# Substitution series in a nanobody against a Staphylococcaceae transcriptional regulator

The target is a transcriptional regulator from Staphylococcaceae.

Target sequence: MNTQFSVSIHILTLLATEKEPVSSQYIADSINSNATLVRKICRYLRDGHYIQSSQGISGYSLSSSANEIHLGDLYQLIFSETMHFAKIHKDTNQHCHVGKNISHALDEIYSEVDTTIINKLNTYTIQSVIDHF

Starting nanobody, numbered sequentially along the chain: QVQLVESGGGLVQPGGSLRLSCAASGFTISNYLMTWVRQAPGKGPEWIAVIYKAGRTLRTDSTKGRFTISRDNAKNTLYLQMTSLKPEDTALYYCAKFVVDENALKYRGPGTQVTVSS

Co-folded model of the target and the binder:
């Protein structure tokens, strides 16, 4: 798993603790990472309606308060391309009893794990992250 | 194959209500983020609401809480309940499977027209 989720939490936490809009350069400096990753994650967060930037306003700000941004929702956004927390191998041997049935069985099991991950993460907010400092 | 088909639009008077439906086939909607978007004549697309896999929702402030996204997983169908409709809500409404890695609206239906007029 890559660091996109933790970087997204970092960005949102930074925006939650600053009183003014935060520049992309300040974000990159805080994370100590390259601008390409920052731009990518900020695009995801904007597309997911967590952050905003307006014409004539330098920098980003939150679109909601820190106590309304749940980590399980953020997890789902960042990993919206993938169906499950882990990949299921495909194109198995359909003439094998296990091979014929394994994808369906794992899809059901993995869906329960996904729900557990999401529900647990949703007990935390960006405000919760601040409170752990 | 993935398919989304919207329905429930039509002509309605100001102050009226409509419930839009989006029937999905070829995938299970509860495994993905699902969204409603509208496009008014001469304007770009405007995001309305999203429903997360676990059922939490987020919606745009611009509709002032008048629109509610929901789903029925047994019917694999997404809904948008619209109330207190205004002429400025006149638009083509469509549902989409949301994916951040590509264009967020890549997987969308053809839409259903909502017209709010006296």
């Amino acid at each position: 798993m890559n660091t996109q989720f933790s970087v997204s939490i970092h960005i949102l936490t930074l925006l939650a603790t600053e009183k003014e809009p935060v520049s992309s350069q300040y974000i990159a400096d805080s994370i100590n990472s390259n601008a390409t990753l920052v731009r990518k994650i900020c695009r995801y967060l904007r597309d997911g309606h967590y952050i905003q930037s307006s014409q004539g306003i330098s920098g980003y700000s939150l679109s909601s308060s820190a106590n309304e941004i749940h980590l399980g929702d953020l997890y789902q956004l960042i990993f919206s391309e993938t169906m499950h927390f882990a990949k299921i191998h495909k194109d198995t041997n359909q003439h094998c009893h296990v091979g014929k049935n394994i994808s369906h069985a794992l899809d059901e099991i993995y869906s329960e794990v996904d729900t557990t991950i999401i529900n647990k993460l949703n007990t935390y907010t960006i405000q919760s992250v601040i409170d752990h400092f | 194959q993935v398919q989304l088909v919207e329905s429930g639009g039509g002509l309605v008077q100001p102050g009226g209500s409509l419930r839009l439906s989006c029937a999905a086939s070829g995938f299970t909607i509860s495994n993905y983020l699902m969204t409603w978007v509208r496009q008014a004549p001469g304007k770009g697309p405007e995001w309305i609401a999203v429903i997360y896999k676990a059922g939490r929702t987020l919606r745009t402030d611009s509709t002032k809480g008048r629109f509610t996204i929901s789903r029925d997983n047994a019917k694999n169908t997404l809904y948008l309940q619209m109330t207190s409709l205004k002429p400025e809500d006149t638009a083509l409404y469509y549902c989409a499977k949301f994916v951040v890695d590509e264009n967020a609206l890549k997987y969308r239906g053809p839409g259903t027209q909502v017209t709010v007029s006296s």

All structures and changes in binding described here come from computation, not from experiment.

## Candidate 1

Three substitutions are made in CDR3 of the starting nanobody, the initial template: phenylalanine 98 to glutamine, valine 99 to threonine and valine 100 to leucine. The calculation disfavors the combination, and it is dropped.

In the template, Phe98 lies against target Asp47 and Leu77, Val99 against target Glu81, and Val100 against target Tyr44 and Leu77. The candidate cannot be placed reliably. Polar side chains may cover this patch poorly, but the three effects cannot be separated.

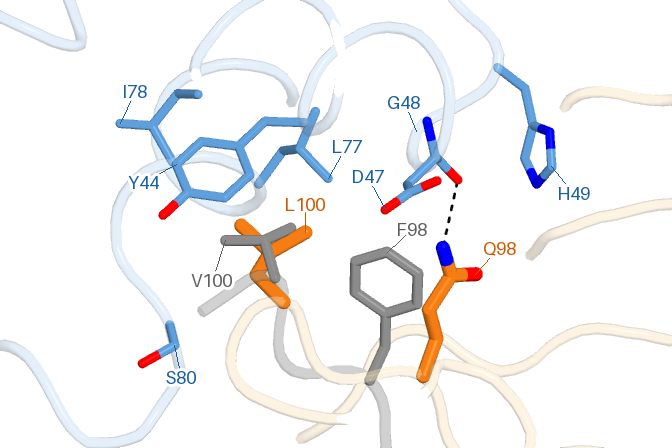
Valine 100 to leucine and phenylalanine 98 to glutamine, with old side chains in gray, new ones in orange and target residues, including Tyr44, Asp47 and Leu77, in blue. These views use one predicted model apiece and draw its polar contacts as dashes; some don't hold up in repeat predictions, and the text doesn't count them.

## Candidate 2

Arginine 56 to alanine in CDR2 is combined with phenylalanine 98 to valine and aspartate 101 to serine in CDR3. This candidate is disfavored, so the template stands.

No dependable binding mode emerges. Alanine cannot reproduce the salt bridge from Arg56 to target Asp73 or its hydrogen bond to target His70, and valine offers less packing surface than phenylalanine. These losses may outweigh any relief from removing a negative charge near target Glu81.

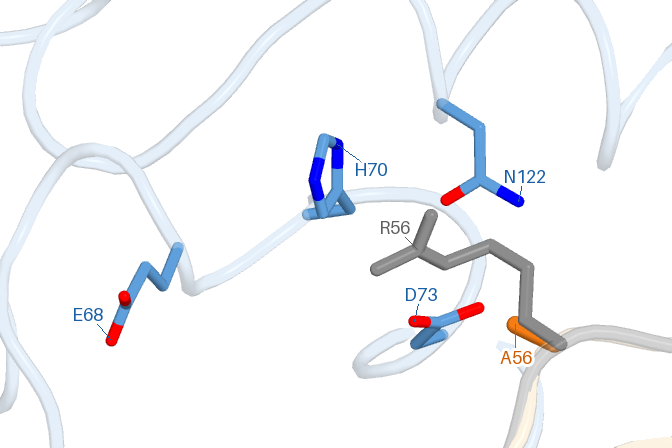
Arginine 56 to alanine, with the candidate superposed on the template's pose, near target His70, Asp73 and Asn122.

## Candidate 3

The substitution is leucine 58 to asparagine in CDR2. It is favored by the calculation and enters the template.

Leu58 only grazes target Gly48 and His49, and Asn58 makes no persistent contact in this model. Elsewhere, binder Asp101 gains a hydrogen bond to target Tyr44, while framework Trp47 of the binder loses one to target His49. The contacts offer no clear explanation for the gain.

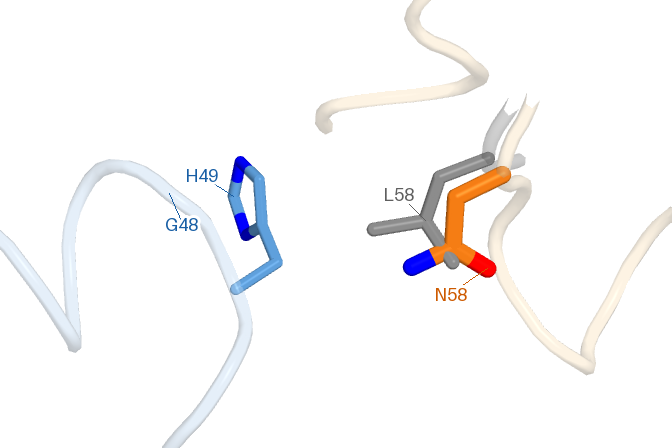
Leucine 58 to asparagine, beside target Gly48 and His49.

## Candidate 4

In CDR1, the substitution is leucine 33 to threonine. The calculation strongly disfavors it, and Leu33 is retained.

Leu33 rests on target Gln76 and Leu77, whereas the threonine variant has no trustworthy placement. A shorter, more polar side chain probably cannot supply the same hydrophobic contact.

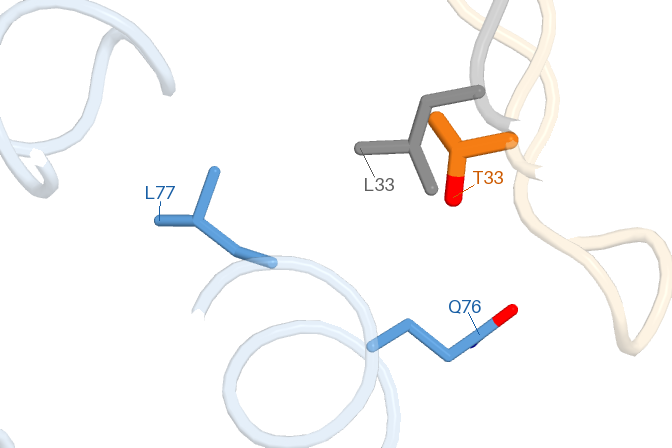
Leucine 33 to threonine, with target Gln76 and Leu77.

## Candidate 5

Valine 100 to leucine is made alone in CDR3. It is neither favored nor disfavored, and the template keeps valine.

Both residues contact target Tyr44 and Leu77 and hydrogen-bond through their backbone to target Ser80. Leucine also reaches target Ile78, without evident benefit. Its tolerance here suggests that the penalty in candidate 1 involves the substitutions at binder positions 98 and 99.

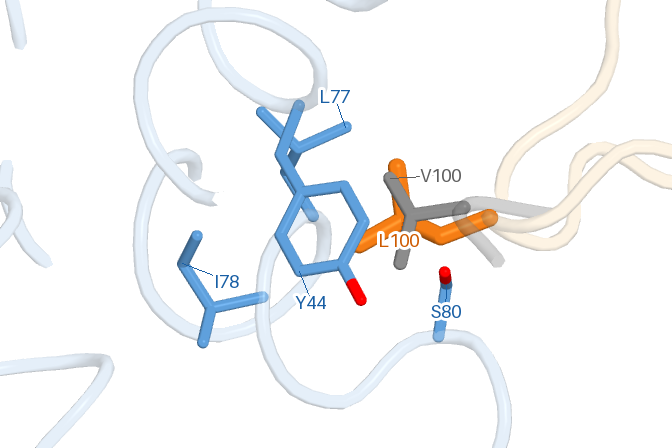
Valine 100 to leucine, among target Tyr44, Leu77, Ile78 and Ser80.

## Candidate 6

Tyrosine 52 to phenylalanine removes a hydroxyl from CDR2. Strongly favored by the calculation, this candidate becomes the template.

Tyr52 hydrogen-bonds to target Tyr50 and lies against target Asp73 and Gln76. Phe52 instead packs directly against Tyr50 while still touching Asp73. Nearby, binder Lys53 gains contact with target Thr115, and binder Arg56 gains a hydrogen bond to target Asn122. The hydroxyl may cost more to bury than its hydrogen bond returns, or may keep the loop from seating well.

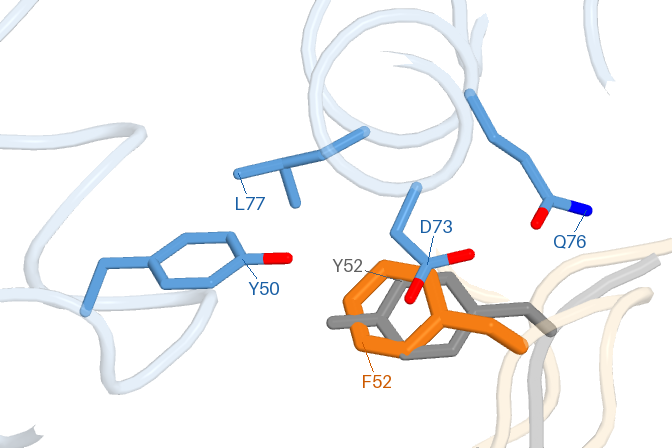
Tyrosine 52 to phenylalanine, with target Tyr50, Asp73, Gln76 and Leu77.

## Candidate 7

Each CDR receives a substitution: leucine 33 to isoleucine, phenylalanine 52 to leucine and glutamate 102 to tyrosine. The set is strongly disfavored and is not kept.

Ile33 preserves the contacts with target Gln76 and Leu77, and Tyr102 removes a like charge near target Glu81 without forming a stable contact. Leu52 touches target Asp73 but no longer Tyr50. That lost aromatic packing is a plausible cause, although this candidate does not isolate it.

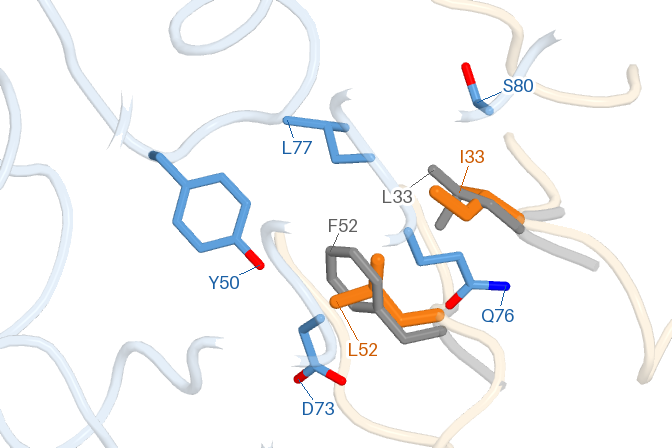
Phenylalanine 52 to leucine and leucine 33 to isoleucine, near target Tyr50, Asp73, Gln76 and Leu77.

## Candidate 8

Asparagine 58 to glutamate and arginine 59 to phenylalanine in CDR2 accompany glutamate 102 to aspartate in CDR3. The calculation disfavors them by a wide margin, leaving the template unchanged.

In the current template, Asn58 hydrogen-bonds to the backbone of target Gly48 and touches target His49. Arg59 only brushes His49, and Glu102 lies near target Glu81. The candidate's own contacts are uncertain because it cannot be confidently positioned. Charged glutamate lacks the hydrogen-bond donor of asparagine, which may contribute.

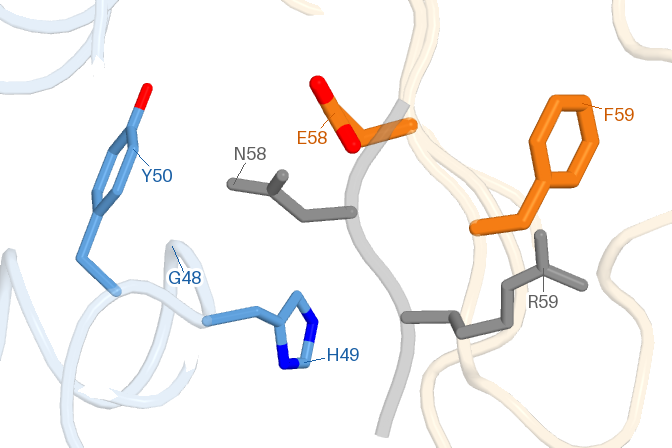
Asparagine 58 to glutamate and arginine 59 to phenylalanine, beside target Gly48, His49 and Tyr50.

## Candidate 9

Asparagine 58 to leucine restores the starting residue in CDR2. The reversion is strongly disfavored, and Asn58 stays.

Leucine loses the hydrogen bond to target Gly48 and finds no lasting contact in its place. Binder Trp47 also loses its backbone hydrogen bond to target His49, and binder Phe52 loses its packing on target Tyr50. Asparagine therefore appears to help hold its neighbors in register.

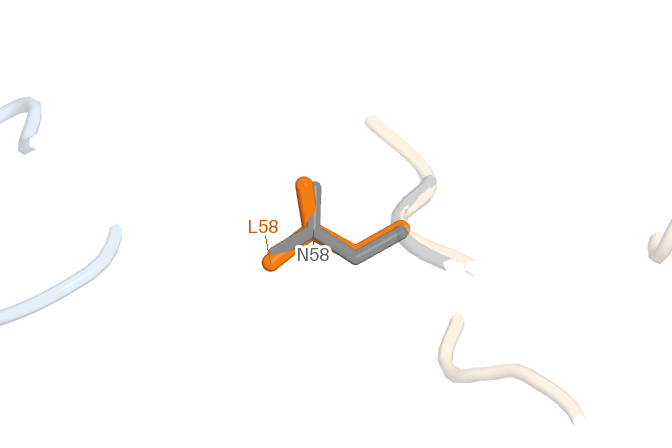
Asparagine 58 to leucine, with the template superposed on the new pose and no target residue near enough to be drawn.

## Candidate 10

The substitution is lysine 53 to tyrosine in CDR2. The calculation shows essentially no preference, so lysine remains.

Either residue hydrogen-bonds through its backbone to target Gln76 and leans on target Thr115. A main-chain bond needs no particular side chain, which probably explains the tolerance.

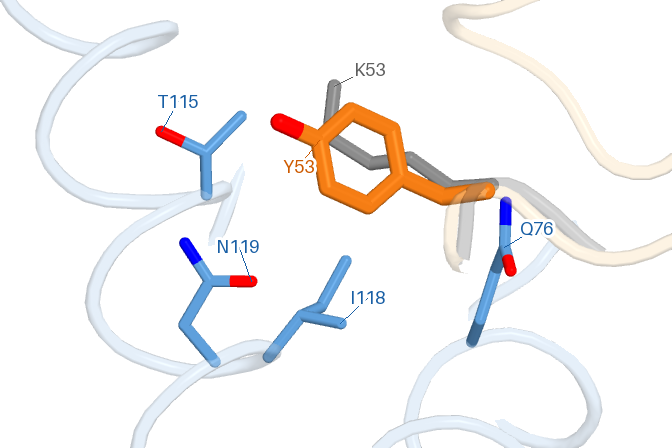
Lysine 53 to tyrosine, near target Gln76, Thr115 and Ile118.

## Candidate 11

Alanine 54 to serine in CDR2 is joined by valine 99 to alanine and aspartate 101 to glycine in CDR3. The calculation favors the candidate, and all three substitutions pass into the template.

Ser54 hydrogen-bonds to target Asp73, which alanine scarcely reaches, and Ala99 maintains contact with target Glu81. Gly101 gives up a hydrogen bond and packing with target Tyr44 but removes a negative charge near Glu81. Binder Val100 gains contact with target Arg43 while losing target Leu77 and Ser80. Both the new hydrogen bond and reduced repulsion may help, but neither is tested alone.

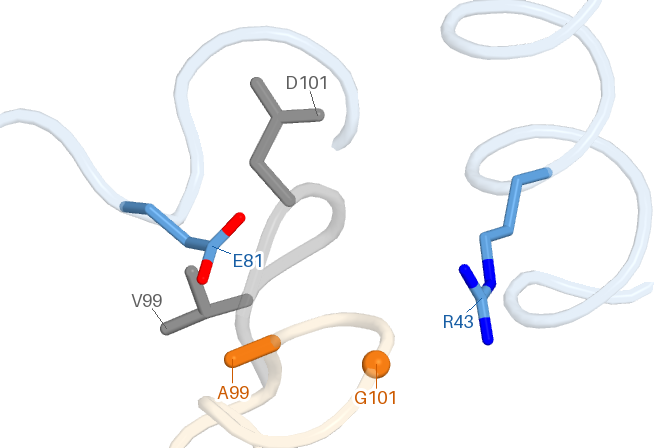
Aspartate 101 to glycine and valine 99 to alanine, with the template superposed on the new pose, near target Arg43 and Glu81.

## Candidate 12

This candidate carries arginine 56 to tyrosine in CDR2, with valine 100 to leucine and glycine 101 to glutamate in CDR3. It is heavily disfavored and set aside.

Tyr56 only skims the surface, forfeiting the salt bridge to target Asp73 and the hydrogen bonds to target His70 and Asn122. Leu100 contacts target Arg43 and Tyr44 but no longer Asp47, and Glu101, like glycine, hardly touches Arg43. The lost arginine interactions probably account for part of the penalty.

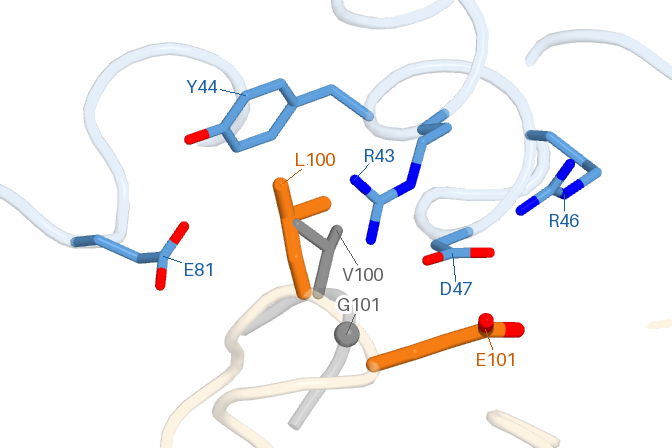
Valine 100 to leucine and glycine 101 to glutamate, near target Arg43, Tyr44, Asp47 and Glu81.

## Candidate 13

Asparagine 31 to glutamate places a negative charge in CDR1. The calculation is largely indifferent, and the template is unchanged.

Asn31 makes only glancing contact with target Gln76, as does Glu31 with target Gln76 and Thr115. The position seems too peripheral for this exchange to matter.

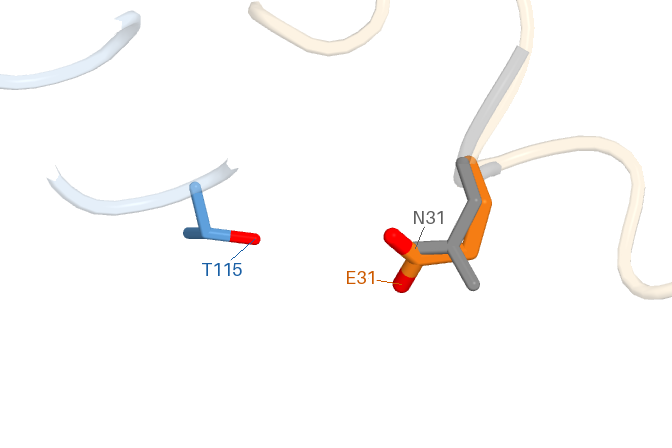
Asparagine 31 to glutamate, with target Thr115.

## Candidate 14

Lysine 53 to glutamine removes a positive charge from CDR2. Neither residue is clearly favored, and lysine is kept.

The backbone hydrogen bond to target Gln76 persists, while packing against target Thr115 gives way to a hydrogen bond. Together with candidate 10, this suggests that the charge at binder position 53 contributes little.

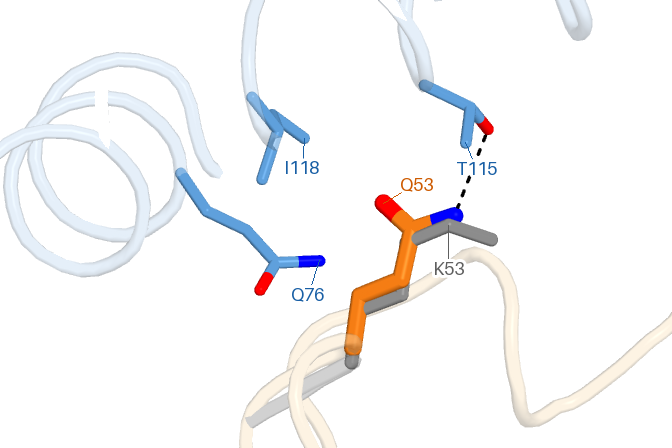
Lysine 53 to glutamine, with target Gln76, Thr115 and Ile118.

## Candidate 15

Arginine 56 to isoleucine is made alone in CDR2. The calculation disfavors it, so Arg56 is retained.

Isoleucine barely reaches target Asp73 and can form neither the salt bridge nor the hydrogen bonds to target His70 and Asn122. A new hydrogen bond from binder Lys53 to target Thr115 evidently does not compensate. The site appears to suit a long, positively charged donor, consistent with candidates 2 and 12.

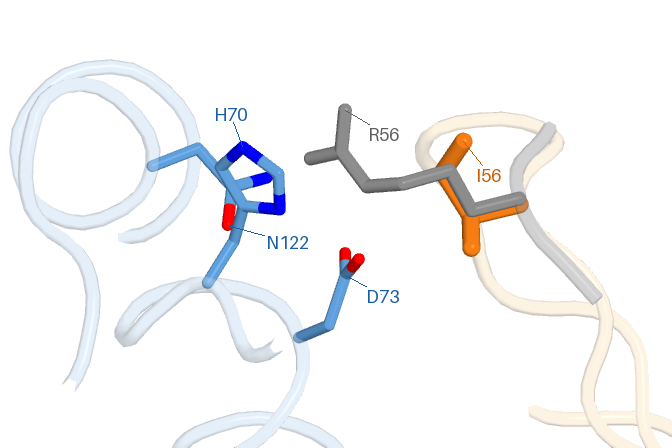
Arginine 56 to isoleucine, beside target His70, Asp73 and Asn122.

## Candidate 16

In CDR3, the substitution is phenylalanine 98 to methionine. The calculation favors the two about equally, and phenylalanine stays.

Phe98 spans target Tyr44, Asp47, Gly48 and Leu77, of which Met98 keeps Asp47 and Leu77. Meanwhile, binder Val100 leaves target Arg43 and recovers its contact with Leu77 and its backbone hydrogen bond to target Ser80. A large, flexible hydrophobic residue seems sufficient, perhaps because the loop adjusts around it.

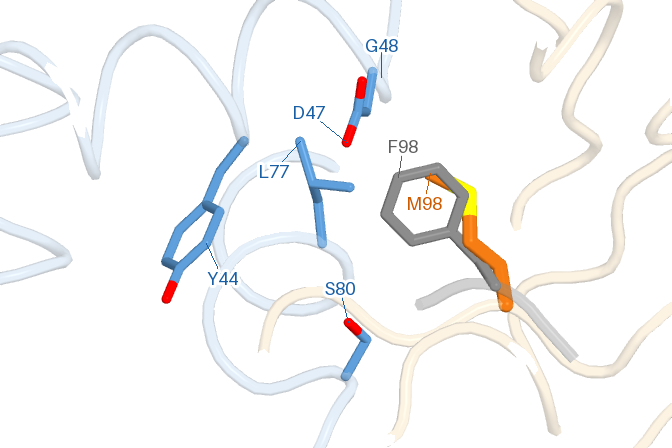
Phenylalanine 98 to methionine, among target Tyr44, Asp47, Gly48, Leu77 and Ser80.

## Candidate 17

The substitution is asparagine 58 to isoleucine in CDR2. It is disfavored by the calculation and not adopted.

Isoleucine packs against target His49 and Tyr50 but loses the hydrogen bond to the backbone of target Gly48. As with leucine, a nonpolar side chain appears to be a poor replacement for the amide, even when it does make contact.

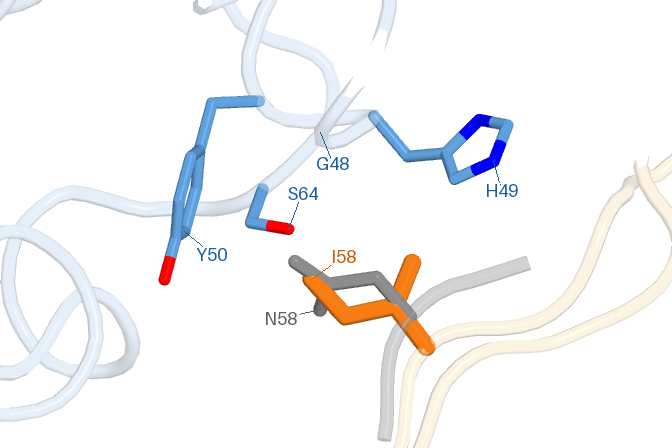
Asparagine 58 to isoleucine, near target Gly48, His49 and Tyr50.

## Candidate 18

Phenylalanine 52 to leucine is made alone in CDR2. The calculation strongly disfavors it, and the template keeps Phe52.

Leucine maintains contact with target Asp73 but loses target Tyr50, as in candidate 7. Hydrophobicity alone thus seems insufficient. Since tyrosine also fares much worse than phenylalanine, the site appears to prefer an aromatic ring without a hydroxyl.

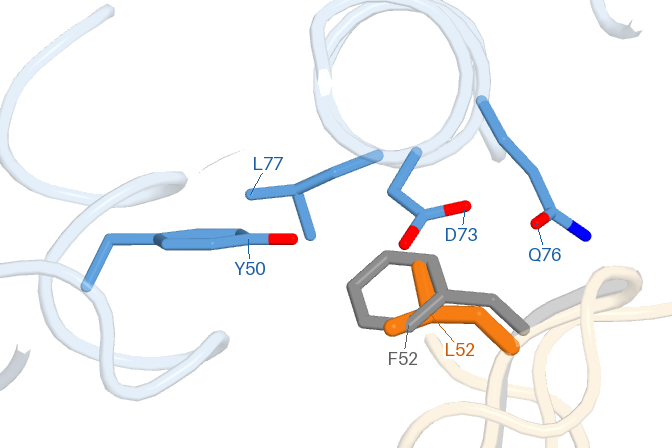
Phenylalanine 52 to leucine, with target Tyr50, Asp73, Gln76 and Leu77.

## Final design and predicted preferences

The best design overall is candidate 11, which is strongly favored over the starting nanobody and has a confidently modelled interface. It carries tyrosine 52 to phenylalanine, alanine 54 to serine, leucine 58 to asparagine, valine 99 to alanine and aspartate 101 to glycine.

Final sequence: QVQLVESGGGLVQPGGSLRLSCAASGFTISNYLMTWVRQAPGKGPEWIAVIFKSGRTNRTDSTKGRFTISRDNAKNTLYLQMTSLKPEDTALYYCAKFAVGENALKYRGPGTQVTVSS

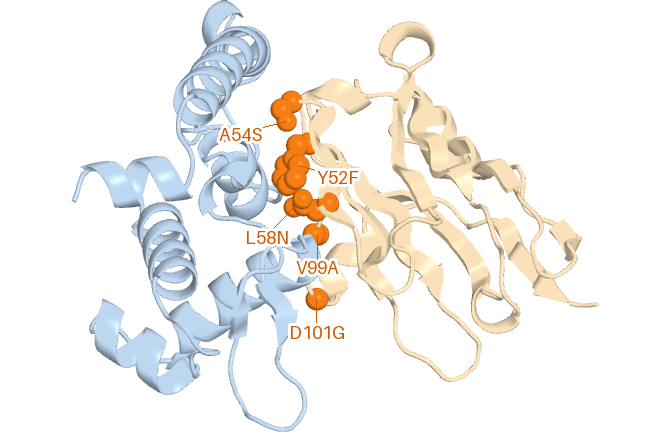
The final complex, with the target in pale blue, the binder in pale orange and side chains that differ from the start as orange spheres.

The predictions favor an interface anchored by CDR2, with Phe52 against target Tyr50, Arg56 engaging target His70, Asp73 and Asn122, and Asn58 hydrogen-bonded to the backbone of target Gly48. They also favor hydrophobic cover for target Leu77, supplied by binder Leu33 and by phenylalanine or methionine at binder position 98. Ser54, Ala99 and Gly101 are favored as a group, which adds a hydrogen bond to target Asp73 and removes an acidic side chain near target Glu81.

Binder positions 31 and 53 tolerate the replacements tried, as does position 100 when leucine is introduced alone. The predictions argue against threonine at binder position 33, tyrosine or leucine at 52, loss of the arginine at 56, and aliphatic side chains at 58.